# Point mutations in a nanobody directed at a thioredoxin family protein

Target, a thioredoxin family protein from uncultured Sneathia sp.: MKKVLLIALLNMLAFSQVTYCKIIEYNKGNDTVELYKTLTQNKKIIVEFYSPTCEPCKRMSVTLNEIQDKIKYDIIKINYRKYNNISELYDINSVPRIIVFENGKPTKQIRGAWDNKYLIENLK

Starting binder, a 116-residue nanobody (VHH): QVQLQESGGGLVQAGGSLRLSCVASGRLSDNTVDVWFRQAPGKERKFVAAIGRRATSYAESVKGRFTISRDNAKNTVHLQMNSLKPEDTAVYYCHSEDLERLGKYWGKGTQVTVSS

Predicted complex (target, then binder):
Amino acid sequence: MKKVLLIALLNMLAFSQVTYCKIIEYNKGNDTVELYKTLTQNKKIIVEFYSPTCEPCKRMSVTLNEIQDKIKYDIIKINYRKYNNISELYDINSVPRIIVFENGKPTKQIRGAWDNKYLIENLK
Amino acid sequence: QVQLQESGGGLVQAGGSLRLSCVASGRLSDNTVDVWFRQAPGKERKFVAAIGRRATSYAESVKGRFTISRDNAKNTVHLQMNSLKPEDTAVYYCHSEDLERLGKYWGKGTQVTVSS
Repeated sequence: MKKVLLIALLNMLAFSQVTYCKIIEYNKGNDTVELYKTLTQNKKIIVEFYSPTCEPCKRMSVTLNEIQDKIKYDIIKINYRKYNNISELYDINSVPRIIVFENGKPTKQIRGAWDNKYLIENLK
Repeated sequence: QVQLQESGGGLVQAGGSLRLSCVASGRLSDNTVDVWFRQAPGKERKFVAAIGRRATSYAESVKGRFTISRDNAKNTVHLQMNSLKPEDTAVYYCHSEDLERLGKYWGKGTQVTVSS
């Protein structure tokens, strides 16, 4: 029991000490204020617009989880129907859609679902 | 290359109004997110309002008092500021994010001073 608890604690500490990609579900308001704070406070951040009922989005969610340890930057997932003011502001009319921001600058858009190799190369 | 130029700042008494304009020179796509930020002396730059192709957003402190609009024919973004308060005193910056050409551009700022 104590050895299993220590292993669990070490894994939690290793996970928290590794500042690689966190995949975060957006849960702030439907305006852009809180999103803009995040975009300007991070040197690089990845924003994915998705829908829970979108099959390519489900596939991309699996892919992002699989490559999470190879991406250095956090991924914020936004349900594009639930947060329609944000998605309309960024003209998101189809999902999945990724926009990469560097110091608040959009530097890349990725439309549609892609495989592990493509996402690792384009999100590094 | 794109350059943004703000105008319309100045000194106004509390309760008054100002209209800021931001004119883009150069080529922007028609799919931009245009943003007004402001920075008070000694403070961090803060979000004020944004306009995109299909939506607008406002900081809580300015809702109902400020209105952002865009005139695509003139490549101009406006910020109508009504019921001004001394707390609105800041340098106001326009900012444009081009989602198709993938760029970010800043103006040099315009001073707004609201006296009590």

The site on the target spans a helical face bearing Val33, Tyr36, Leu89 and Tyr90, the adjacent loop residue Asp91, and a strand running from Lys105 to Arg111. The binder's CDR1, CDR2 and framework cover the helices and Asp91, while CDR3 reaches the strand. Both chains are numbered sequentially, with no antibody numbering scheme.

All structures and binding outcomes here are computed predictions, and none has been measured experimentally. Each variant is made from the current lead, initially the starting binder, and compared with it.

## 1. G52E

When G52E is introduced, the predicted complex is far weaker, and the mutation is discarded. Binder Gly52, in CDR2, only grazes target Leu89. The glutamate variant cannot be placed reliably on the target, so its contacts are unknown. A long acidic side chain may be too large here, and it would lie near the target's acidic Glu88 and Asp91.

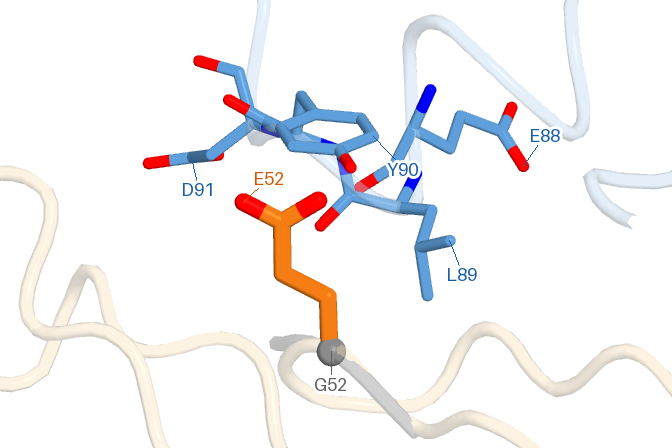
G52E overlaid on the lead's pose, with the old side chain in gray, the new one in orange and target Glu88 to Asp91 in blue. Dashes in these pictures mark polar contacts in a single prediction; a bond that most other predictions lack is treated as absent in the text.

## 2. K104S

The K104S variant is predicted to bind far more tightly than the current lead, and replaces it. In CDR3, binder Lys104 hydrogen-bonds to the backbone of target Asn103 and lies against target Gly104 and Lys105. Serine keeps only the Lys105 contact, but a backbone hydrogen bond forms between binder Gly103 and target Pro106. The smaller side chain probably lets the loop settle against the strand, and removing a positive charge beside Lys105 may also help.

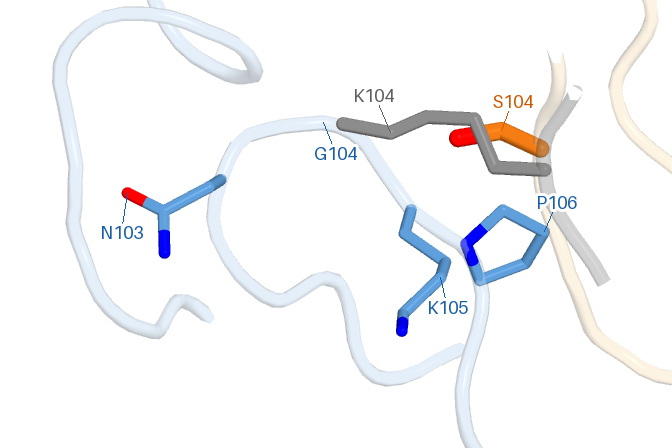
K104S beside target Asn103, Gly104, Lys105 and Pro106.

## 3. G103D

With G103D added, the binder is expected to bind more readily, and this variant becomes the current lead. Binder Asp103 preserves the glycine's backbone hydrogen bond to target Pro106 and adds a salt bridge to target Lys105. Elsewhere, binder Asn31 and Phe47 stop packing against target Asp91 and Thr32, respectively, and binder Glu100 loses its salt bridge to target Arg111. The gain could reflect a polar side chain beside Lys105 or a less flexible CDR3 once glycine is replaced.

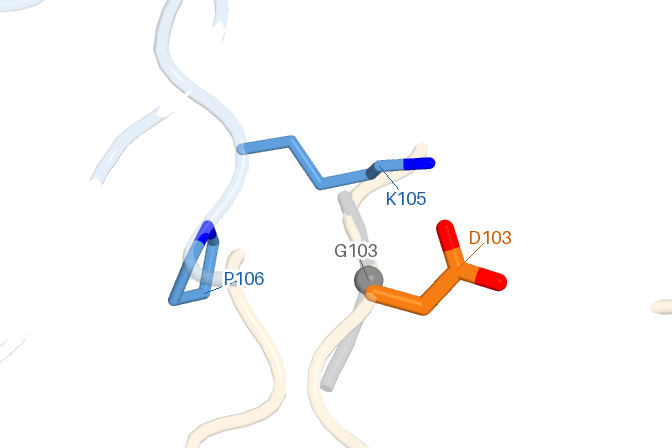
G103D with target Lys105 and Pro106.

## 4. T56P

The computed affinity of the T56P variant is far lower than that of the current lead, so threonine stays. The backbone of binder Thr56, in CDR2, hydrogen-bonds to target Asn85, whereas proline makes no lasting contact. Binder Arg54 also loses its hydrogen bond to the target Ile92 backbone, and binder Ala55 leaves target Glu88 and Leu89. Proline lacks an amide hydrogen and restricts the backbone, which probably distorts this whole segment.

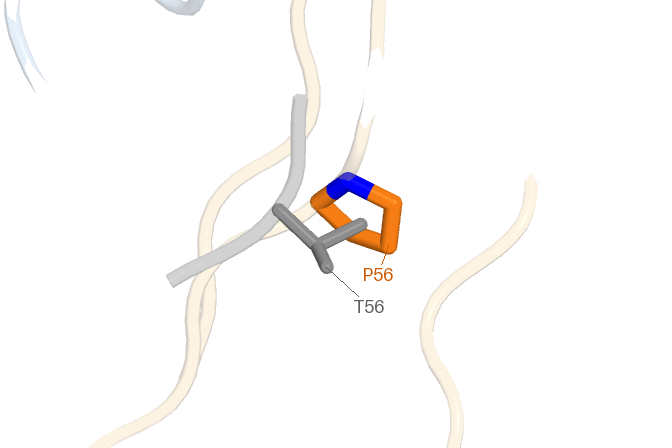
T56P, with no target residue near enough to be drawn.

## 5. G52W

In this model, G52W appears to leave the binder much worse at binding, and it is not kept. Where glycine lightly brushes target Leu89, tryptophan yields no dependable binding arrangement. The likely cause is steric, with too little room for an indole ring between CDR2 and the target helix.

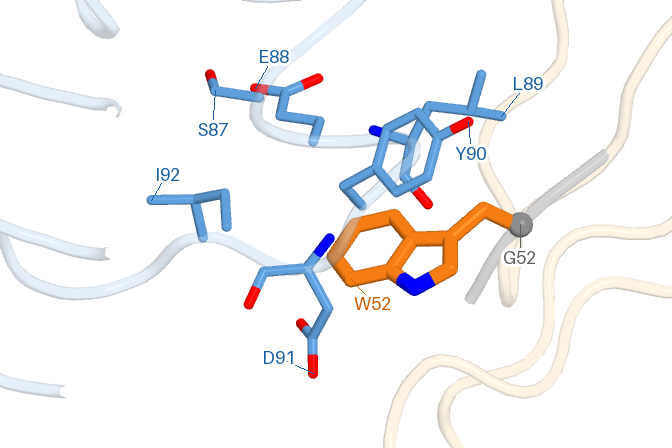
G52W overlaid on the lead's pose, with target Ser87 to Ile92.

## 6. L102F

When L102F is introduced, the modelled complex is weaker, and leucine is retained. Binder Leu102, in CDR3, rests on target Pro106, Thr107 and Lys108. Phenylalanine keeps these contacts and also reaches target Gln109, but the backbone hydrogen bond from binder Asp103 to target Pro106 disappears. The ring may gain its extra surface by pushing the neighbouring backbone out of position.

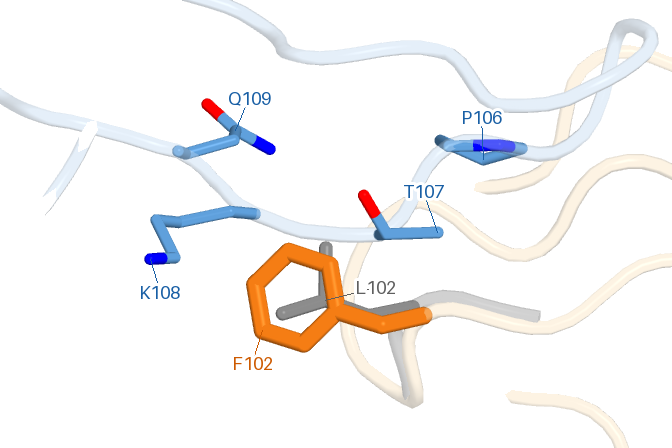
L102F against target Pro106 to Gln109.

## 7. A59Y

The A59Y variant is predicted to bind about as tightly as the current lead, which stands. Binder Ala59, in CDR2, hardly reaches target Val33, while tyrosine packs against it. Binder Phe47 and Arg53 also gain packing with target Thr32 and Asp91, respectively. The contacts do not explain why these additions bring no benefit.

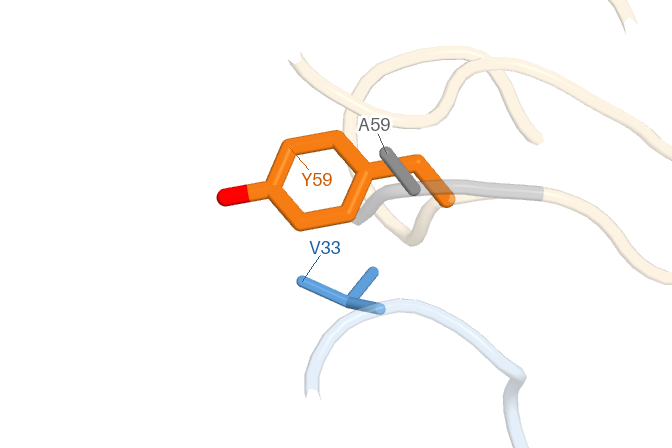
A59Y beside target Val33.

## 8. G52P

Carrying G52P, the binder is expected to bind far less readily, and the mutation is dropped. Glycine's marginal contact with target Leu89 gives way to a complex that cannot be modelled with confidence. The proline ring may crowd the helix or force a backbone shape that CDR2 cannot accommodate.

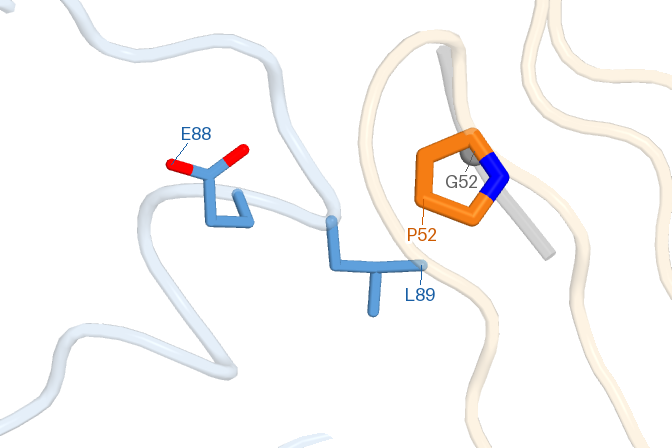
G52P overlaid on the lead's pose, with target Glu88 and Leu89.

## 9. S57T

The predicted affinity of the S57T variant seems much the same as that of the current lead, and serine stays. Binder Ser57, in CDR2, hydrogen-bonds to target Thr32 and the backbone of target Asp31. Threonine keeps the Thr32 bond and packs against that residue, but the Asp31 bond is lost, as is the bond from binder Thr56 to target Asn85. The added packing may offset these losses.

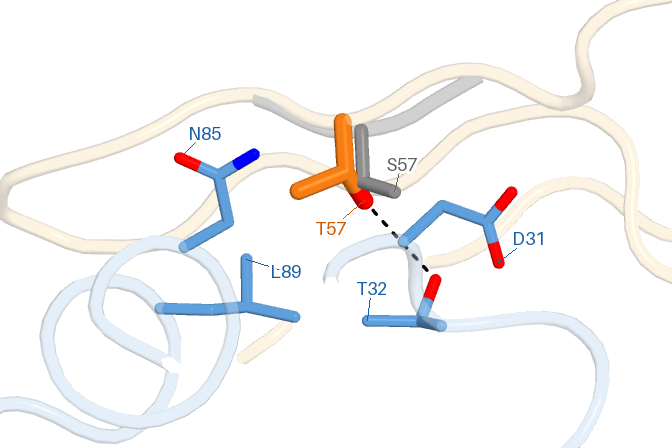
S57T with target Asp31, Thr32, Asn85 and Leu89.

## 10. S104A

In this model, S104A leaves the binder about as good at binding as before, and it is not adopted. Serine and alanine both lie against target Lys105, with no change elsewhere. This suggests that the earlier benefit of serine owes little to its hydroxyl and more to replacing lysine with something small.

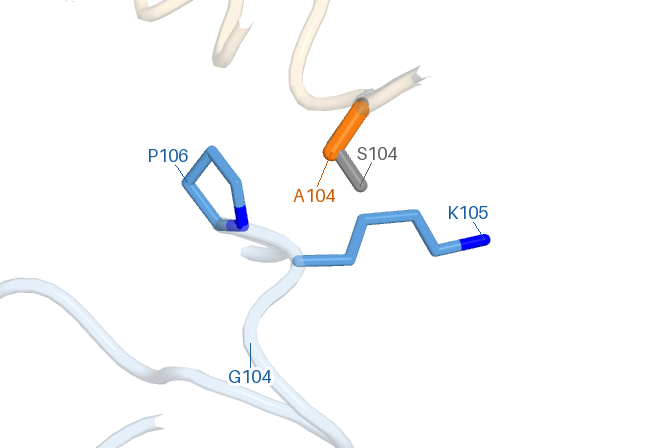
S104A with target Gly104, Lys105 and Pro106.

## 11. S104T

When S104T is introduced, the predicted complex is weaker, so the lead keeps Ser104. Threonine still contacts target Lys105, but binder Asp103 loses its backbone hydrogen bond to target Pro106. Branching close to the backbone probably hinders the loop's approach to the strand. The same bond is lost with L102F, which points to its importance.

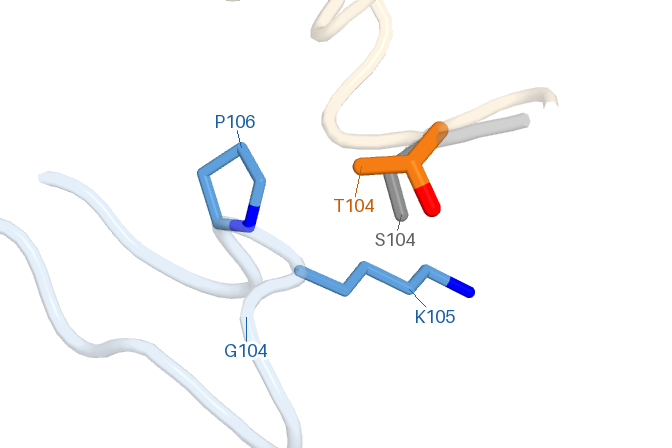
S104T beside target Gly104, Lys105 and Pro106.

## 12. G52S

The G52S variant is computed to bind roughly as tightly as the current lead, and glycine is retained. Serine turns a glancing contact with target Leu89 into packing and a hydrogen bond to its backbone. Binder Asn31 and Arg54 gain packing against target Asp91, while Arg54 loses its bond to the target Ile92 backbone. Set beside glutamate, tryptophan and proline, serine suggests that this position accepts a small residue that leaves the backbone free.

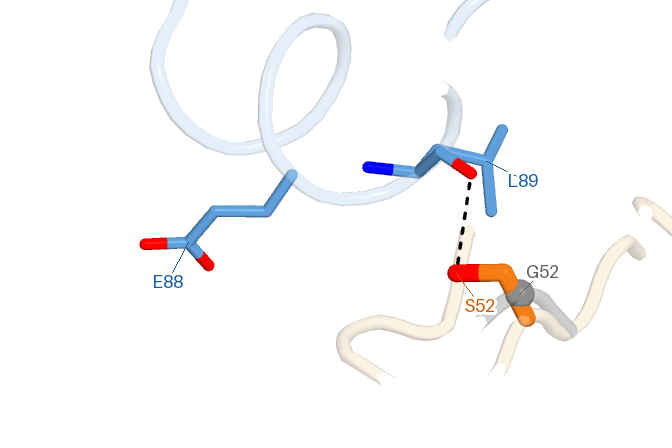
G52S with target Glu88 and Leu89.

## 13. R53N

With R53N in place, the binder is expected to bind much as before, and the lead is unchanged. Binder Arg53, in CDR2, forms a salt bridge with target Asp91. Asparagine instead hydrogen-bonds to that residue and packs against it, so a neutral polar partner apparently serves about as well as a charged one.

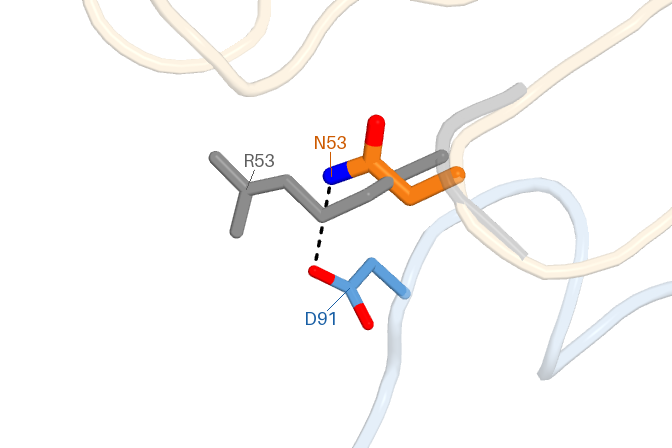
R53N beside target Asp91.

## 14. V33Y

The modelled affinity of the V33Y variant is far lower than that of the current lead, and it is discarded. Binder Val33, in CDR1, sits on target Leu89 and Tyr90. Tyrosine keeps both contacts and extends to hydrogen-bond with target Thr32. However, binder Val35 and Phe47 come away from target Tyr36, and binder Ala50 from target Leu89. Target Asp91 gains packing from binder Asn31 and Arg53, but also an acidic neighbour in binder Glu100. The bulky ring probably wedges the hydrophobic centre of the interface apart.

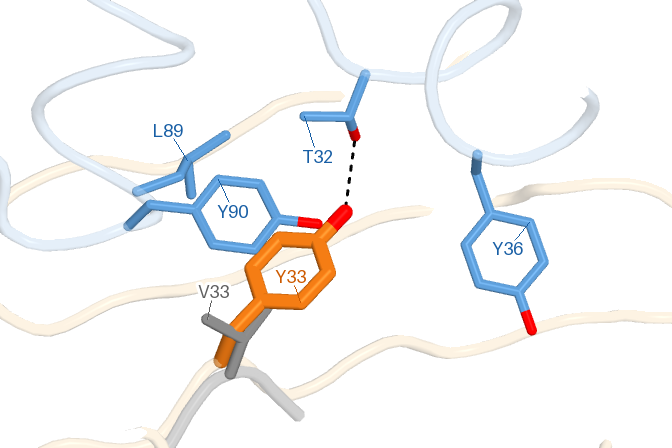
V33Y among target Thr32, Tyr36, Leu89 and Tyr90.

## 15. D103N

In this model, D103N appears to make binding neither better nor worse, and aspartate stays. The binder's new asparagine loses the salt bridge to target Lys105 but keeps the backbone hydrogen bond to target Pro106. The benefit of G103D is therefore unlikely to depend on the negative charge.

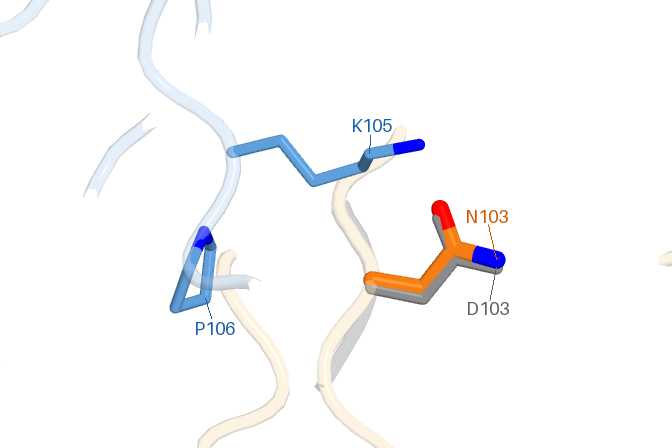
D103N with target Lys105 and Pro106.

## 16. L102S

When L102S is introduced, the computed complex is weaker, and the mutation is not kept. Binder Leu102 spans target Pro106, Thr107 and Lys108, whereas serine reaches only Thr107. The loss of nonpolar coverage along the strand is the likely cost, and new packing between binder Arg53 and target Asp91 does not make up for it.

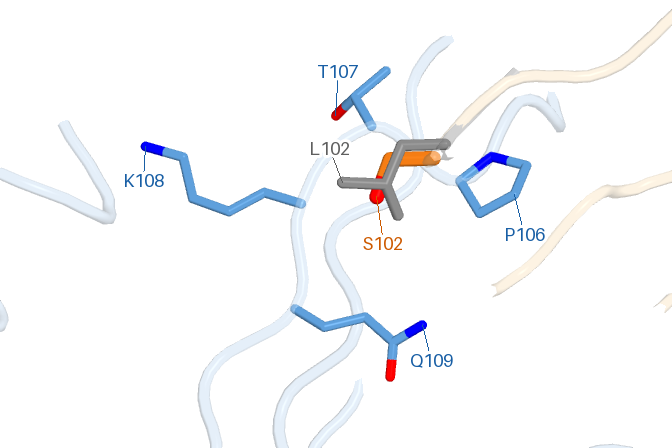
L102S against target Pro106 to Gln109.

## 17. E97M

The E97M variant is predicted to bind more tightly than the current lead, and takes its place. In the preceding lead, binder Glu97 of CDR3 hydrogen-bonds to target Tyr90 and touches target Pro106. Methionine gives up that bond and nestles among target Tyr36, Phe101 and Pro106, a largely nonpolar patch that probably suits it better than a carboxylate.

Rearrangements elsewhere may contribute. Binder His95 gains a hydrogen bond to target Tyr36, and binder Asn31 and Phe47 regain packing with target Asp91 and Thr32, respectively. Binder Phe37 loses contact with target Tyr36, and binder Ser57 its hydrogen bond to target Thr32.

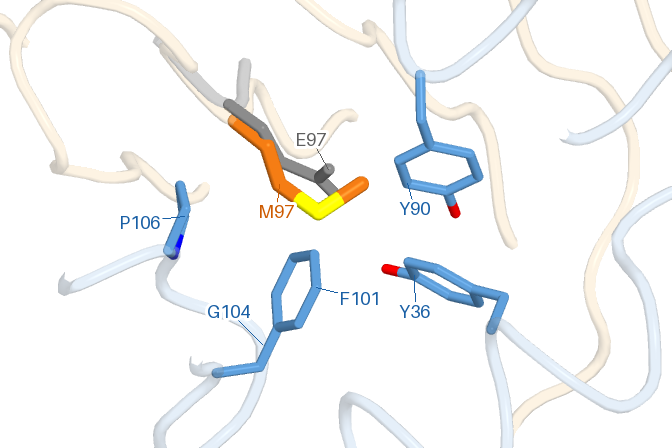
E97M among target Tyr36, Tyr90, Phe101, Gly104 and Pro106.

## Final design

The best design overall is E97M/G103D/K104S. It is predicted to bind far better than the starting nanobody, and its interface is modelled with confidence.

Final sequence: QVQLQESGGGLVQAGGSLRLSCVASGRLSDNTVDVWFRQAPGKERKFVAAIGRRATSYAESVKGRFTISRDNAKNTVHLQMNSLKPEDTAVYYCHSMDLERLDSYWGKGTQVTVSS

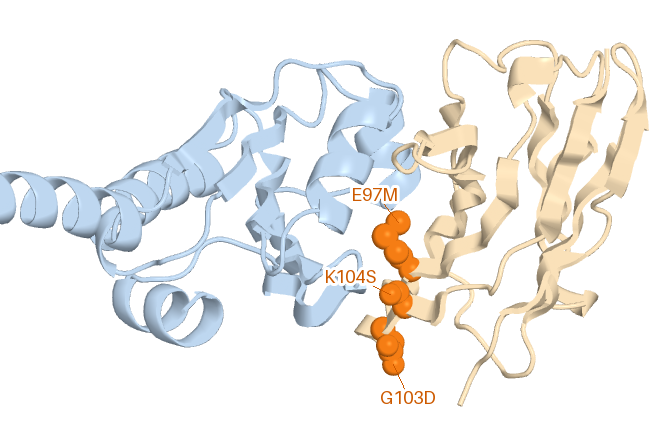
The final complex, with the target in pale blue, the binder in pale orange and the E97M/G103D/K104S side chains as orange spheres.

## What the target wants from a binder

Along the target strand, the predictions favor a CDR3 that lies close enough for binder residue 103 to make a backbone hydrogen bond with target Pro106. This goes with a small, unbranched residue at binder position 104, either serine or alanine. Aspartate and asparagine serve about equally at 103, leucine at 102 fits better than phenylalanine or serine, and methionine at 97 suits the patch formed by target Tyr36, Phe101 and Pro106.

On the helical face, the favored designs keep the hydrophobic packing of binder Val33, Val35, Phe47, Ala50 and Ala55 over target Tyr36, Leu89 and Tyr90. Binder Asn31, Arg53 and Arg54 supply polar partners for target Asp91, although position 53 need not be charged. Threonine at binder position 57 and tyrosine at 59 are tolerated without predicted gain.

The predictions argue against bulk or rigidity where the chains approach closely. Binder position 52 is best left as glycine or serine, and proline at 56, tyrosine at 33, and lysine or threonine at 104 are best avoided.